# Shaping a minibinder against an XRE family transcriptional regulator

The binder covers a mostly helical surface on an XRE family transcriptional regulator from unclassified Microbacteriaceae. Aromatic and small nonpolar side chains share this surface with polar and charged ones.

Target sequence: MVVQFRNLTTTWHDPIDQWPYEAVVTTIERGLVADWQPIVKDIRRRPFGRIASYVAHYAKAPDDDAAAAFFSEALRRARADQEDSERDEVIKRIRLAIESSKMSQGDFAKVVGTSASRLSTYLSGAVTPSATMLIRVENFAKKQD

Starting binder, 65 residues: MDKFLVSLVKQFIKSLKKLPDEEARETASQLLSKFLKQAKTASKPERPPLLSILFDLFFAFFDDD

Modelled complex:
């Protein structure tokens, strides 16, 4: 990787997913807050990706400066949002499967091998089903269609 | 952060957005640098409001579409 990070005022020549750890740290530590934009955008889009892991490593000591505190908080928010979105998608897929089956929630629970109360916890988001349970739920709904 | 202070920051952001985009981003960048410096030296109780202002300004002017 050649040094091209001094051109952070417009568009970057290198895609951010090619940035080594040192490029991320240099951008954070330059003190030009506008130059943080590509990093913040990427961790919001991919909060468990490679750039996010670099940010997590940089921010390990959150009491050492305000930039570390900013990125620690930005990453925490991005990860929470992604996890909420994933949970909501699981709930949506179960709900659609039950709707497609044209069965009561209680009857659907029995045919996929769980209880009505356990299925209710899946629909509320209190408990996430196993991957095999989600597969079972969707496969049953497909057969009824 | 006080409801009055939050309202003032939002009104200030609104006023900045009336400027040409480059001028608004330059002004926002200068303010962000100042608030970052203040947050670095702030006492623990003062730091969260400064970080909140940093977040508001950053996402108003530097959170791309």

All structures and binding effects here are computed predictions, not experimental findings. Each step edits the best design so far, called the incumbent, and edits carry forward only when they improve on it.

## Step 1: L36G/F62A

In the model, does L36G/F62A tighten or loosen the complex?

Prediction: It loosens the complex. The binder gives up large nonpolar side chains in helices 2 and 3, and glycine tends to destabilize helices. Neither this variant nor the start is placed reliably on the target, so contacts cannot explain the result.

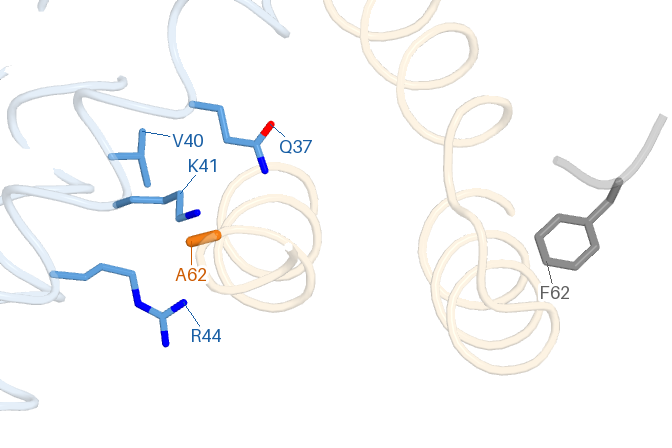
F62A, with the old binder laid onto the new pose, shows the old side chain in gray, the new in orange, and target Gln37, Val40, Lys41 and Arg44 in blue. Each close-up shows one of several predicted models, with close polar atoms joined by dashes; the text goes by what most predictions agree on, which may be fewer bonds.

## Step 2: F59Y/F62Q

Does F59Y/F62Q retain less predicted affinity than the incumbent?

Prediction: Yes, it retains less. Binder helix 3 gains a hydroxyl at 59 and trades a ring for an amide at 62. Added polarity may make burial costlier, but the placement remains uncertain.

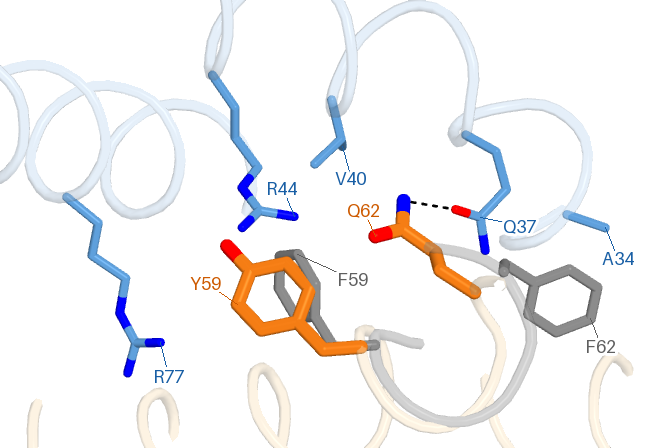
F59Y/F62Q with target Ala34, Gln37, Val40, Arg44 and Arg77.

## Step 3: R25F/F59P

Should I expect R25F/F59P to leave binding intact, or change it?

Prediction: Change it, for the worse. Binder helix 2 loses a charge, while helix 3 receives a proline, which cannot donate a backbone hydrogen bond. A distorted helix is plausible, though no dependable complex supports that inference.

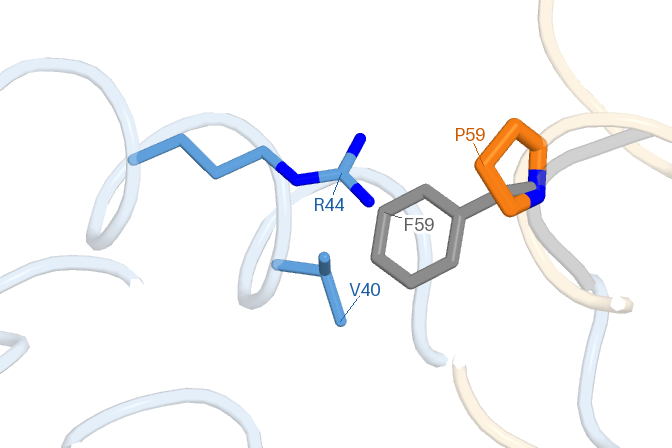
F59P with target Val40 and Arg44.

## Step 4: L36V/D65E

Does L36V/D65E tighten or loosen the modelled complex?

Prediction: It loosens it. Valine is shorter than leucine and less suited to a helix, while glutamate keeps the binder's last residue acidic. With placement still unresolved, neither edit can be blamed.

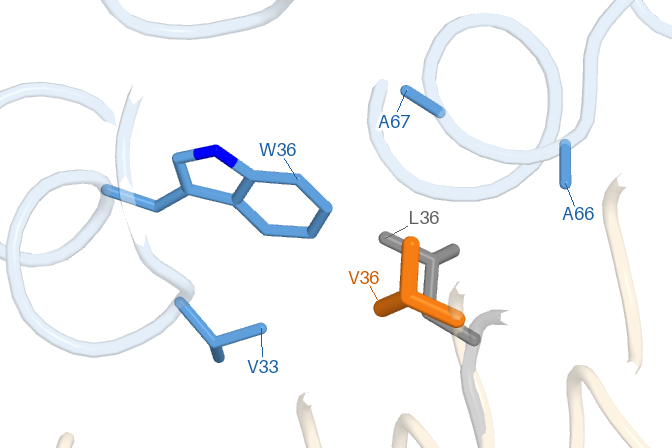
L36V with target Val33, Trp36, Ala66 and Ala67.

## Step 5: S33Q/L51I

Does S33Q/L51I retain less predicted affinity than the incumbent?

Prediction: No, it holds more, and both edits carry forward. The binder now takes a defined position. Its Gln33, in helix 2, rests against target Leu32 and Val33, and its Ile51, in helix 3, meets target Ala66 and Ala69. Glutamine reaches farther than serine, and small alanines may leave room for isoleucine's branch, but the contributions are not separated.

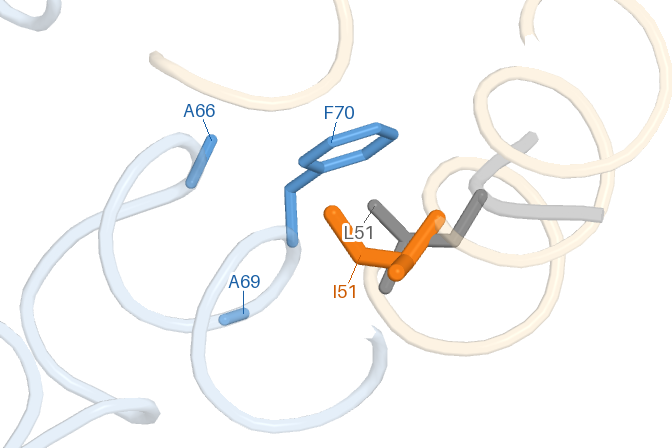
L51I with target Ala66, Ala69 and Phe70.

## Step 6: K40F/F55W/F58L

Should I expect K40F/F55W/F58L to preserve binding, or change it?

Prediction: Change it, much for the worse. In the incumbent, Lys40 grazes target Ala66, Phe55 lies against target Phe70, Glu73, Ala74 and Arg77, and Phe58 sits among target Val33, Trp36, Gln37, Val40 and Phe70. The variant has no reliable placement. Tryptophan may be too bulky at 55, although any of the edits could contribute.

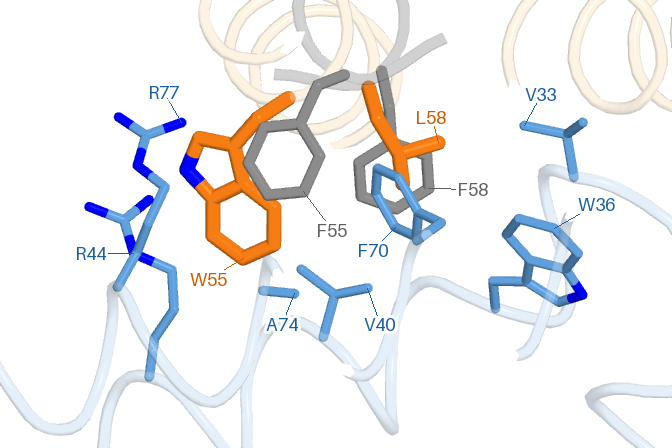
F55W/F58L with target Val33, Trp36, Val40, Phe70 and Arg77.

## Step 7: R47W/I51Q

In the model, does R47W/I51Q tighten or loosen the complex?

Prediction: It loosens the complex. The incumbent's Arg47 touches target Ala66 and hydrogen-bonds to the backbone of target Asp63. Tryptophan probably cannot reproduce that bond, and glutamine at 51 brings polarity where isoleucine meets the target's alanines. The binder's position becomes uncertain.

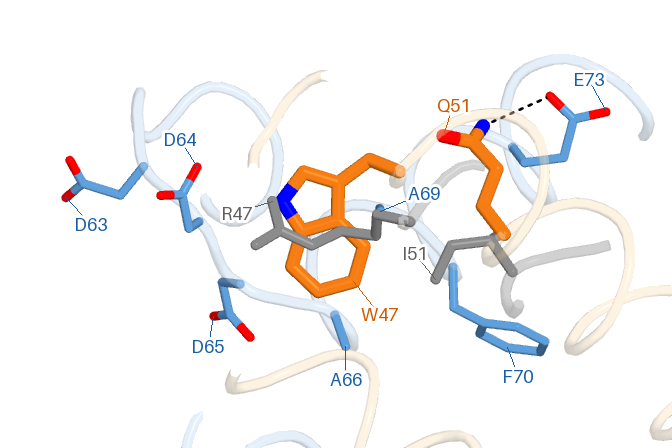
R47W/I51Q with target Asp63, Ala66, Ala69 and Phe70.

## Step 8: L32V/F55L

Does L32V/F55L retain less predicted affinity than the incumbent?

Prediction: No, it retains about the same, so the incumbent stays. Binder Val32 still touches target Val33, and Leu55 keeps the phenylalanine's partners, suggesting that 55 needs no ring. Among other changes, binder Asp56 gains a salt bridge to target Arg77, while binder Ile51 leaves target Ala66.

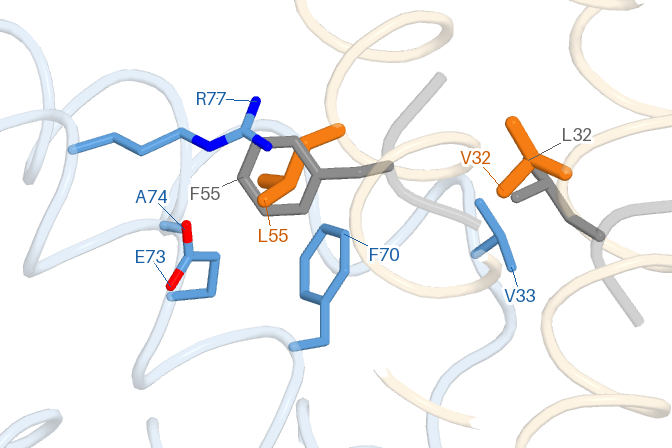
L32V/F55L with target Val33, Phe70, Glu73, Ala74 and Arg77.

## Step 9: F55L/F58L

Should I expect F55L/F58L to leave binding intact, or change it?

Prediction: Leave it essentially intact, so neither edit is kept. Binder Leu55 again preserves its contacts, but Leu58 reaches only target Val33 and Val40. The binder shifts, losing some helix 2 contacts while its Phe4 meets target Asp64 and Ala66 and its Leu8 meets target Trp36. These gains may offset the losses.

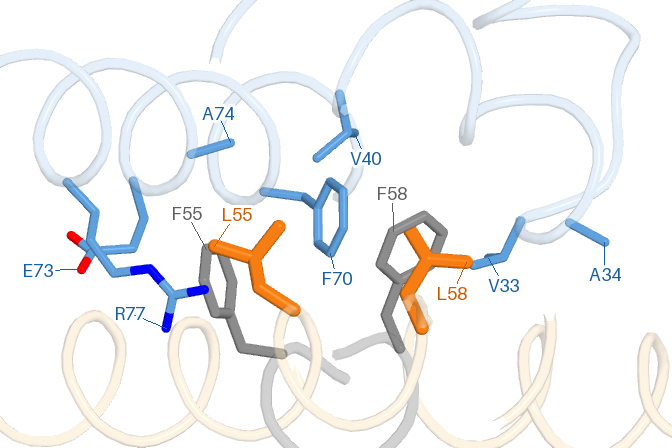
F55L/F58L with target Val33, Val40, Phe70 and Arg77.

## Step 10: L36V/F55Y/F58L

Does L36V/F55Y/F58L tighten or loosen the modelled complex?

Prediction: It loosens it. Binder Leu36, which touches target Val33 and Trp36, shrinks along with Phe58, while position 55 gains a hydroxyl. Trimming both side chains that cover those target residues may leave a gap, but the variant's placement is too doubtful to tell.

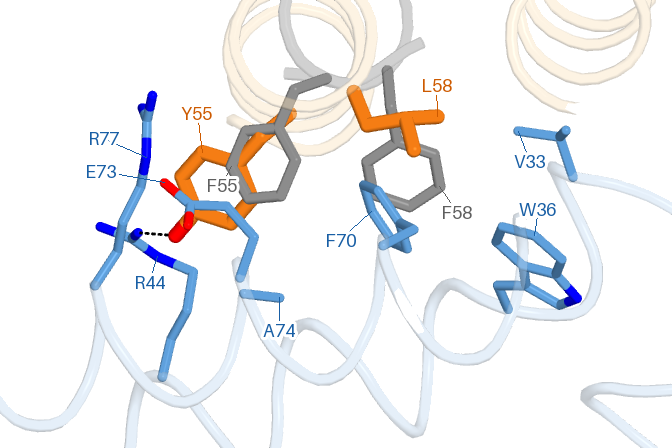
F55Y/F58L with target Val33, Trp36, Phe70 and Arg77.

## Step 11: Q33M/K44R

Does Q33M/K44R retain less predicted affinity than the incumbent?

Prediction: Yes, it retains less. Methionine removes the binder's amide beside target Leu32 and Val33. Arginine keeps the charge of binder Lys44, which only brushes target Asp63 and Asp64. The amide may matter, but no trustworthy arrangement emerges to confirm it.

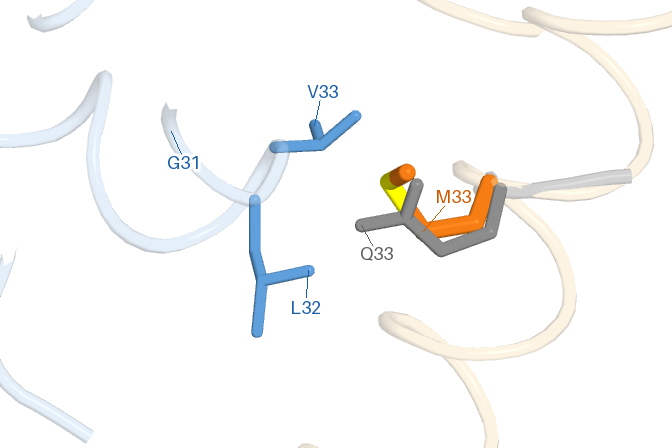
Q33M with target Gly31, Leu32 and Val33.

## Step 12: S29M/F59Y

Should I expect S29M/F59Y to preserve binding, or change it?

Prediction: Change it, much for the better, and both edits carry forward. Binder position 29 makes no lasting target contact before or after. Tyr59 stays against target Arg44 but leaves Val40. The binder shifts, bringing its Phe4 to target Asp65 and Ala66 and its Leu8 to target Trp36, while helix 2 loses contacts.

These contacts do not readily explain so large a gain. F59Y also appears in the loss at step 2, so its value may depend on the surrounding sequence.

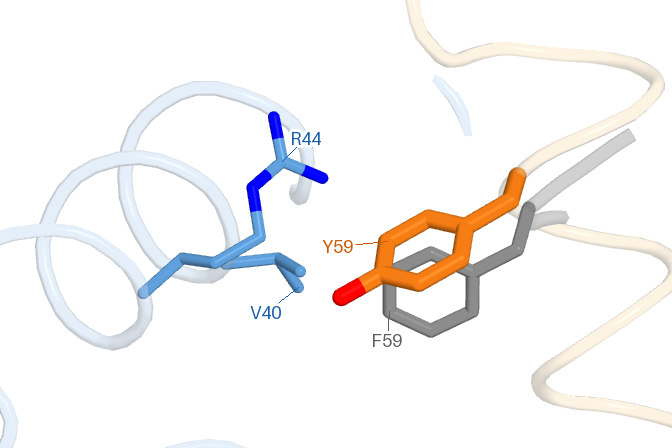
F59Y with target Val40 and Arg44.

## Step 13: L36F/F55I/F62L

In the model, does L36F/F55I/F62L tighten or loosen the complex?

Prediction: It tightens the complex, and the variant becomes the incumbent. Binder position 36, without a consistent partner since the last shift, now spreads a ring across target Val33, Trp36, Ala66 and Ala67. Binder Ile55 keeps target Phe70, Ala74 and Arg77 and exchanges Val40 for Glu73. Binder position 62 moves from target Val33 and Ala34 to Gln37, Val40 and Lys41.

As the binder resettles, helix 1 gives up contacts and binder Met29 reaches target Ala34 and Gln37. Moving bulk from helix 3 to helix 2 plausibly improves the fit, though no single edit can claim the gain.

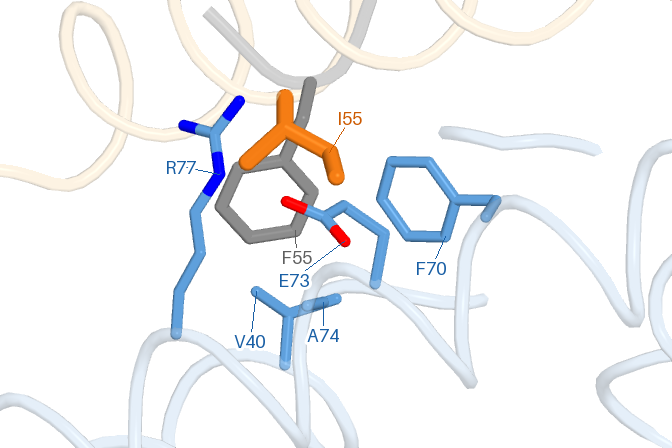
F55I with target Val40, Phe70, Glu73, Ala74 and Arg77.

## Step 14: K3E/L19M

Does K3E/L19M retain less predicted affinity than the incumbent?

Prediction: No, it retains about the same, and is set aside. The charge reversal in binder helix 1 and the nonpolar swap in a loop involve no persistent target contact, which probably explains the indifference.

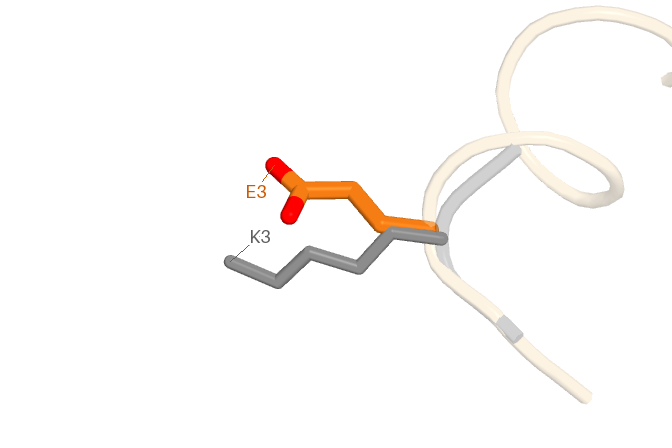
K3E, with no target residue near enough to draw.

## Step 15: M1S/P49V/F58L

Should I expect M1S/P49V/F58L to leave binding intact, or change it?

Prediction: Leave it roughly intact, and the incumbent stays. Binder positions 1 and 49 remain without regular partners. Leu58 keeps target Val33, Val40 and Phe70 but loses Trp36 and Gln37. Leucine seems to supply enough nonpolar surface here, perhaps helped by binder Leu32 meeting target Val33.

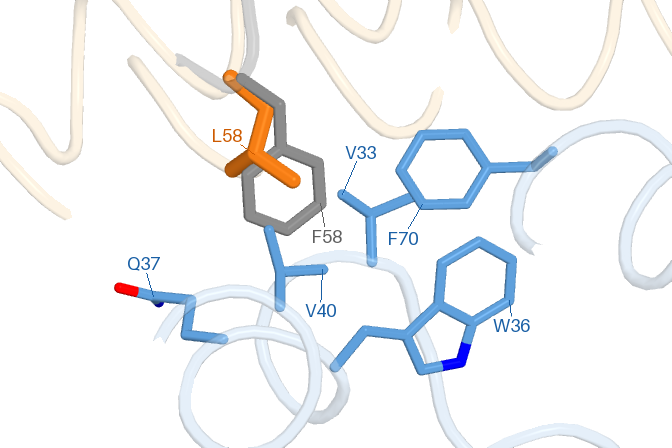
F58L with target Val33, Trp36, Gln37, Val40 and Phe70.

## Step 16: E46V/F58L

Does E46V/F58L tighten or loosen the modelled complex?

Prediction: It loosens it greatly. Binder Val46 touches target Ala66, unlike the glutamate it replaces, while Leu58 keeps only target Val40 and Phe70. The binder shifts, its Asp2 and Phe4 gaining contacts as its Met29 and Gln33 lose some. Since step 15 tolerates F58L, the loss may come from E46V or the pairing, perhaps by favoring a poorer orientation.

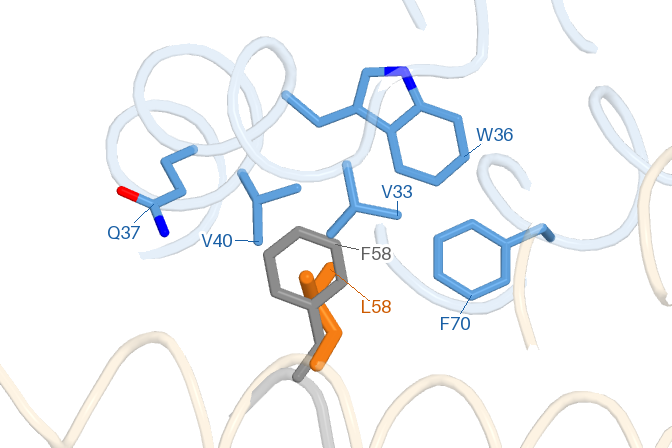
F58L with target Val33, Trp36, Gln37, Val40 and Phe70.

## Step 17: Q33F/F58I

Does Q33F/F58I retain less predicted affinity than the incumbent?

Prediction: Yes, it retains far less. The incumbent's Gln33 hydrogen-bonds to the backbone of target Val33, which a phenylalanine side chain cannot do. Isoleucine also replaces the broad ring at 58 with a smaller, branched shape. Either could explain why the binder no longer finds a clear position.

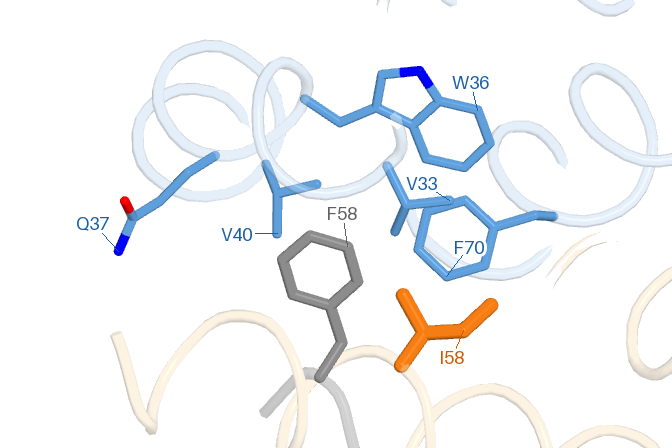
F58I with target Val33, Trp36, Gln37, Val40 and Phe70.

## Step 18: S7E/F36G

Should I expect S7E/F36G to preserve binding, or change it?

Prediction: Change it, for the worse. Binder Gly36 loses the ring's contacts with target Val33, Trp36, Ala66 and Ala67, while binder Glu7 only skims target Ala66. The binder shifts toward helix 1 contacts at the expense of its Met29 and Gln33. The missing ring is the likelier cause, though it is not tested alone.

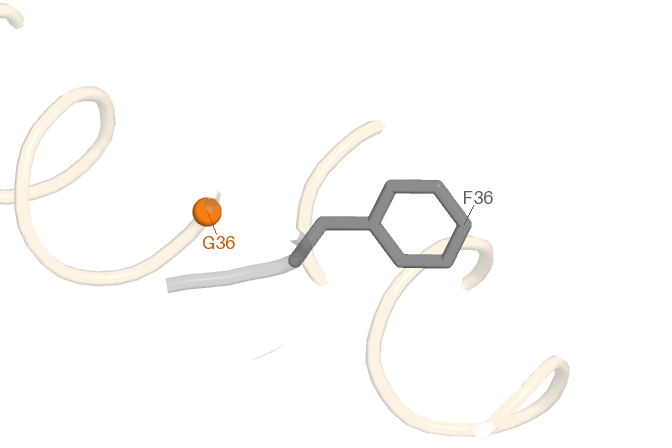
F36G, with the old binder laid onto the new pose and no target residue near enough to draw.

## What this target wants from a binder

The best design comes from step 13 and is predicted to bind far better than the start. It carries S29M/S33Q/L36F/L51I/F55I/F59Y/F62L.

Final sequence: MDKFLVSLVKQFIKSLKKLPDEEARETAMQLLQKFFKQAKTASKPERPPLISILIDLFYAFLDDD

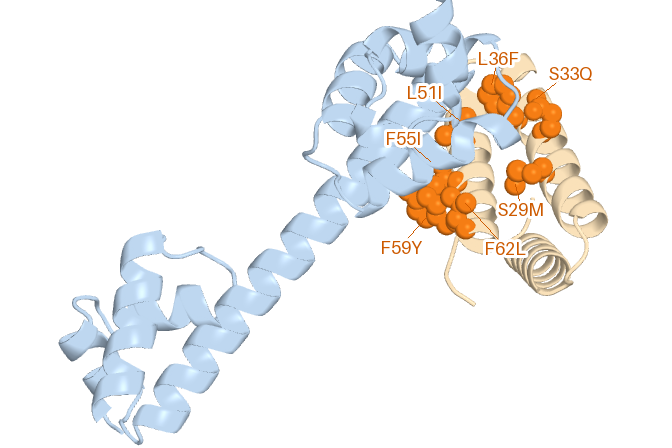
The final complex, with the target pale blue, the binder pale orange, and side chains that differ from the start as orange spheres.

The predictions favor an interface carried by binder helices 2 and 3, with nonpolar side chains covering target Val33, Trp36, Val40 and Phe70. Because edits always come in groups, each positional preference is an inference.

On helix 2, they favor a large nonpolar residue at 36 and glutamine at 33, which can hydrogen-bond to the target backbone, with methionine at 29. On helix 3, they favor isoleucine at 51, a medium nonpolar side chain such as isoleucine or leucine at 55, and leucine at 62. Phenylalanine gives the broadest contact at 58, where leucine is tolerated only in some combinations.

The target's arginines find matching partners in the modelled complex. Target Arg77 forms a salt bridge with binder Asp56 and hydrogen bonds with binder Ser52, while target Arg44 meets binder Tyr59 and pairs with binder Asp63. Of these binder positions, only 59 is tested by edits.

The predictions disfavor designs with glycine or valine at binder position 36, methionine or phenylalanine at 33, glutamine at 51, tryptophan or tyrosine at 55, isoleucine at 58, proline at 59, or alanine or glutamine at 62, as well as the E46V/F58L pairing.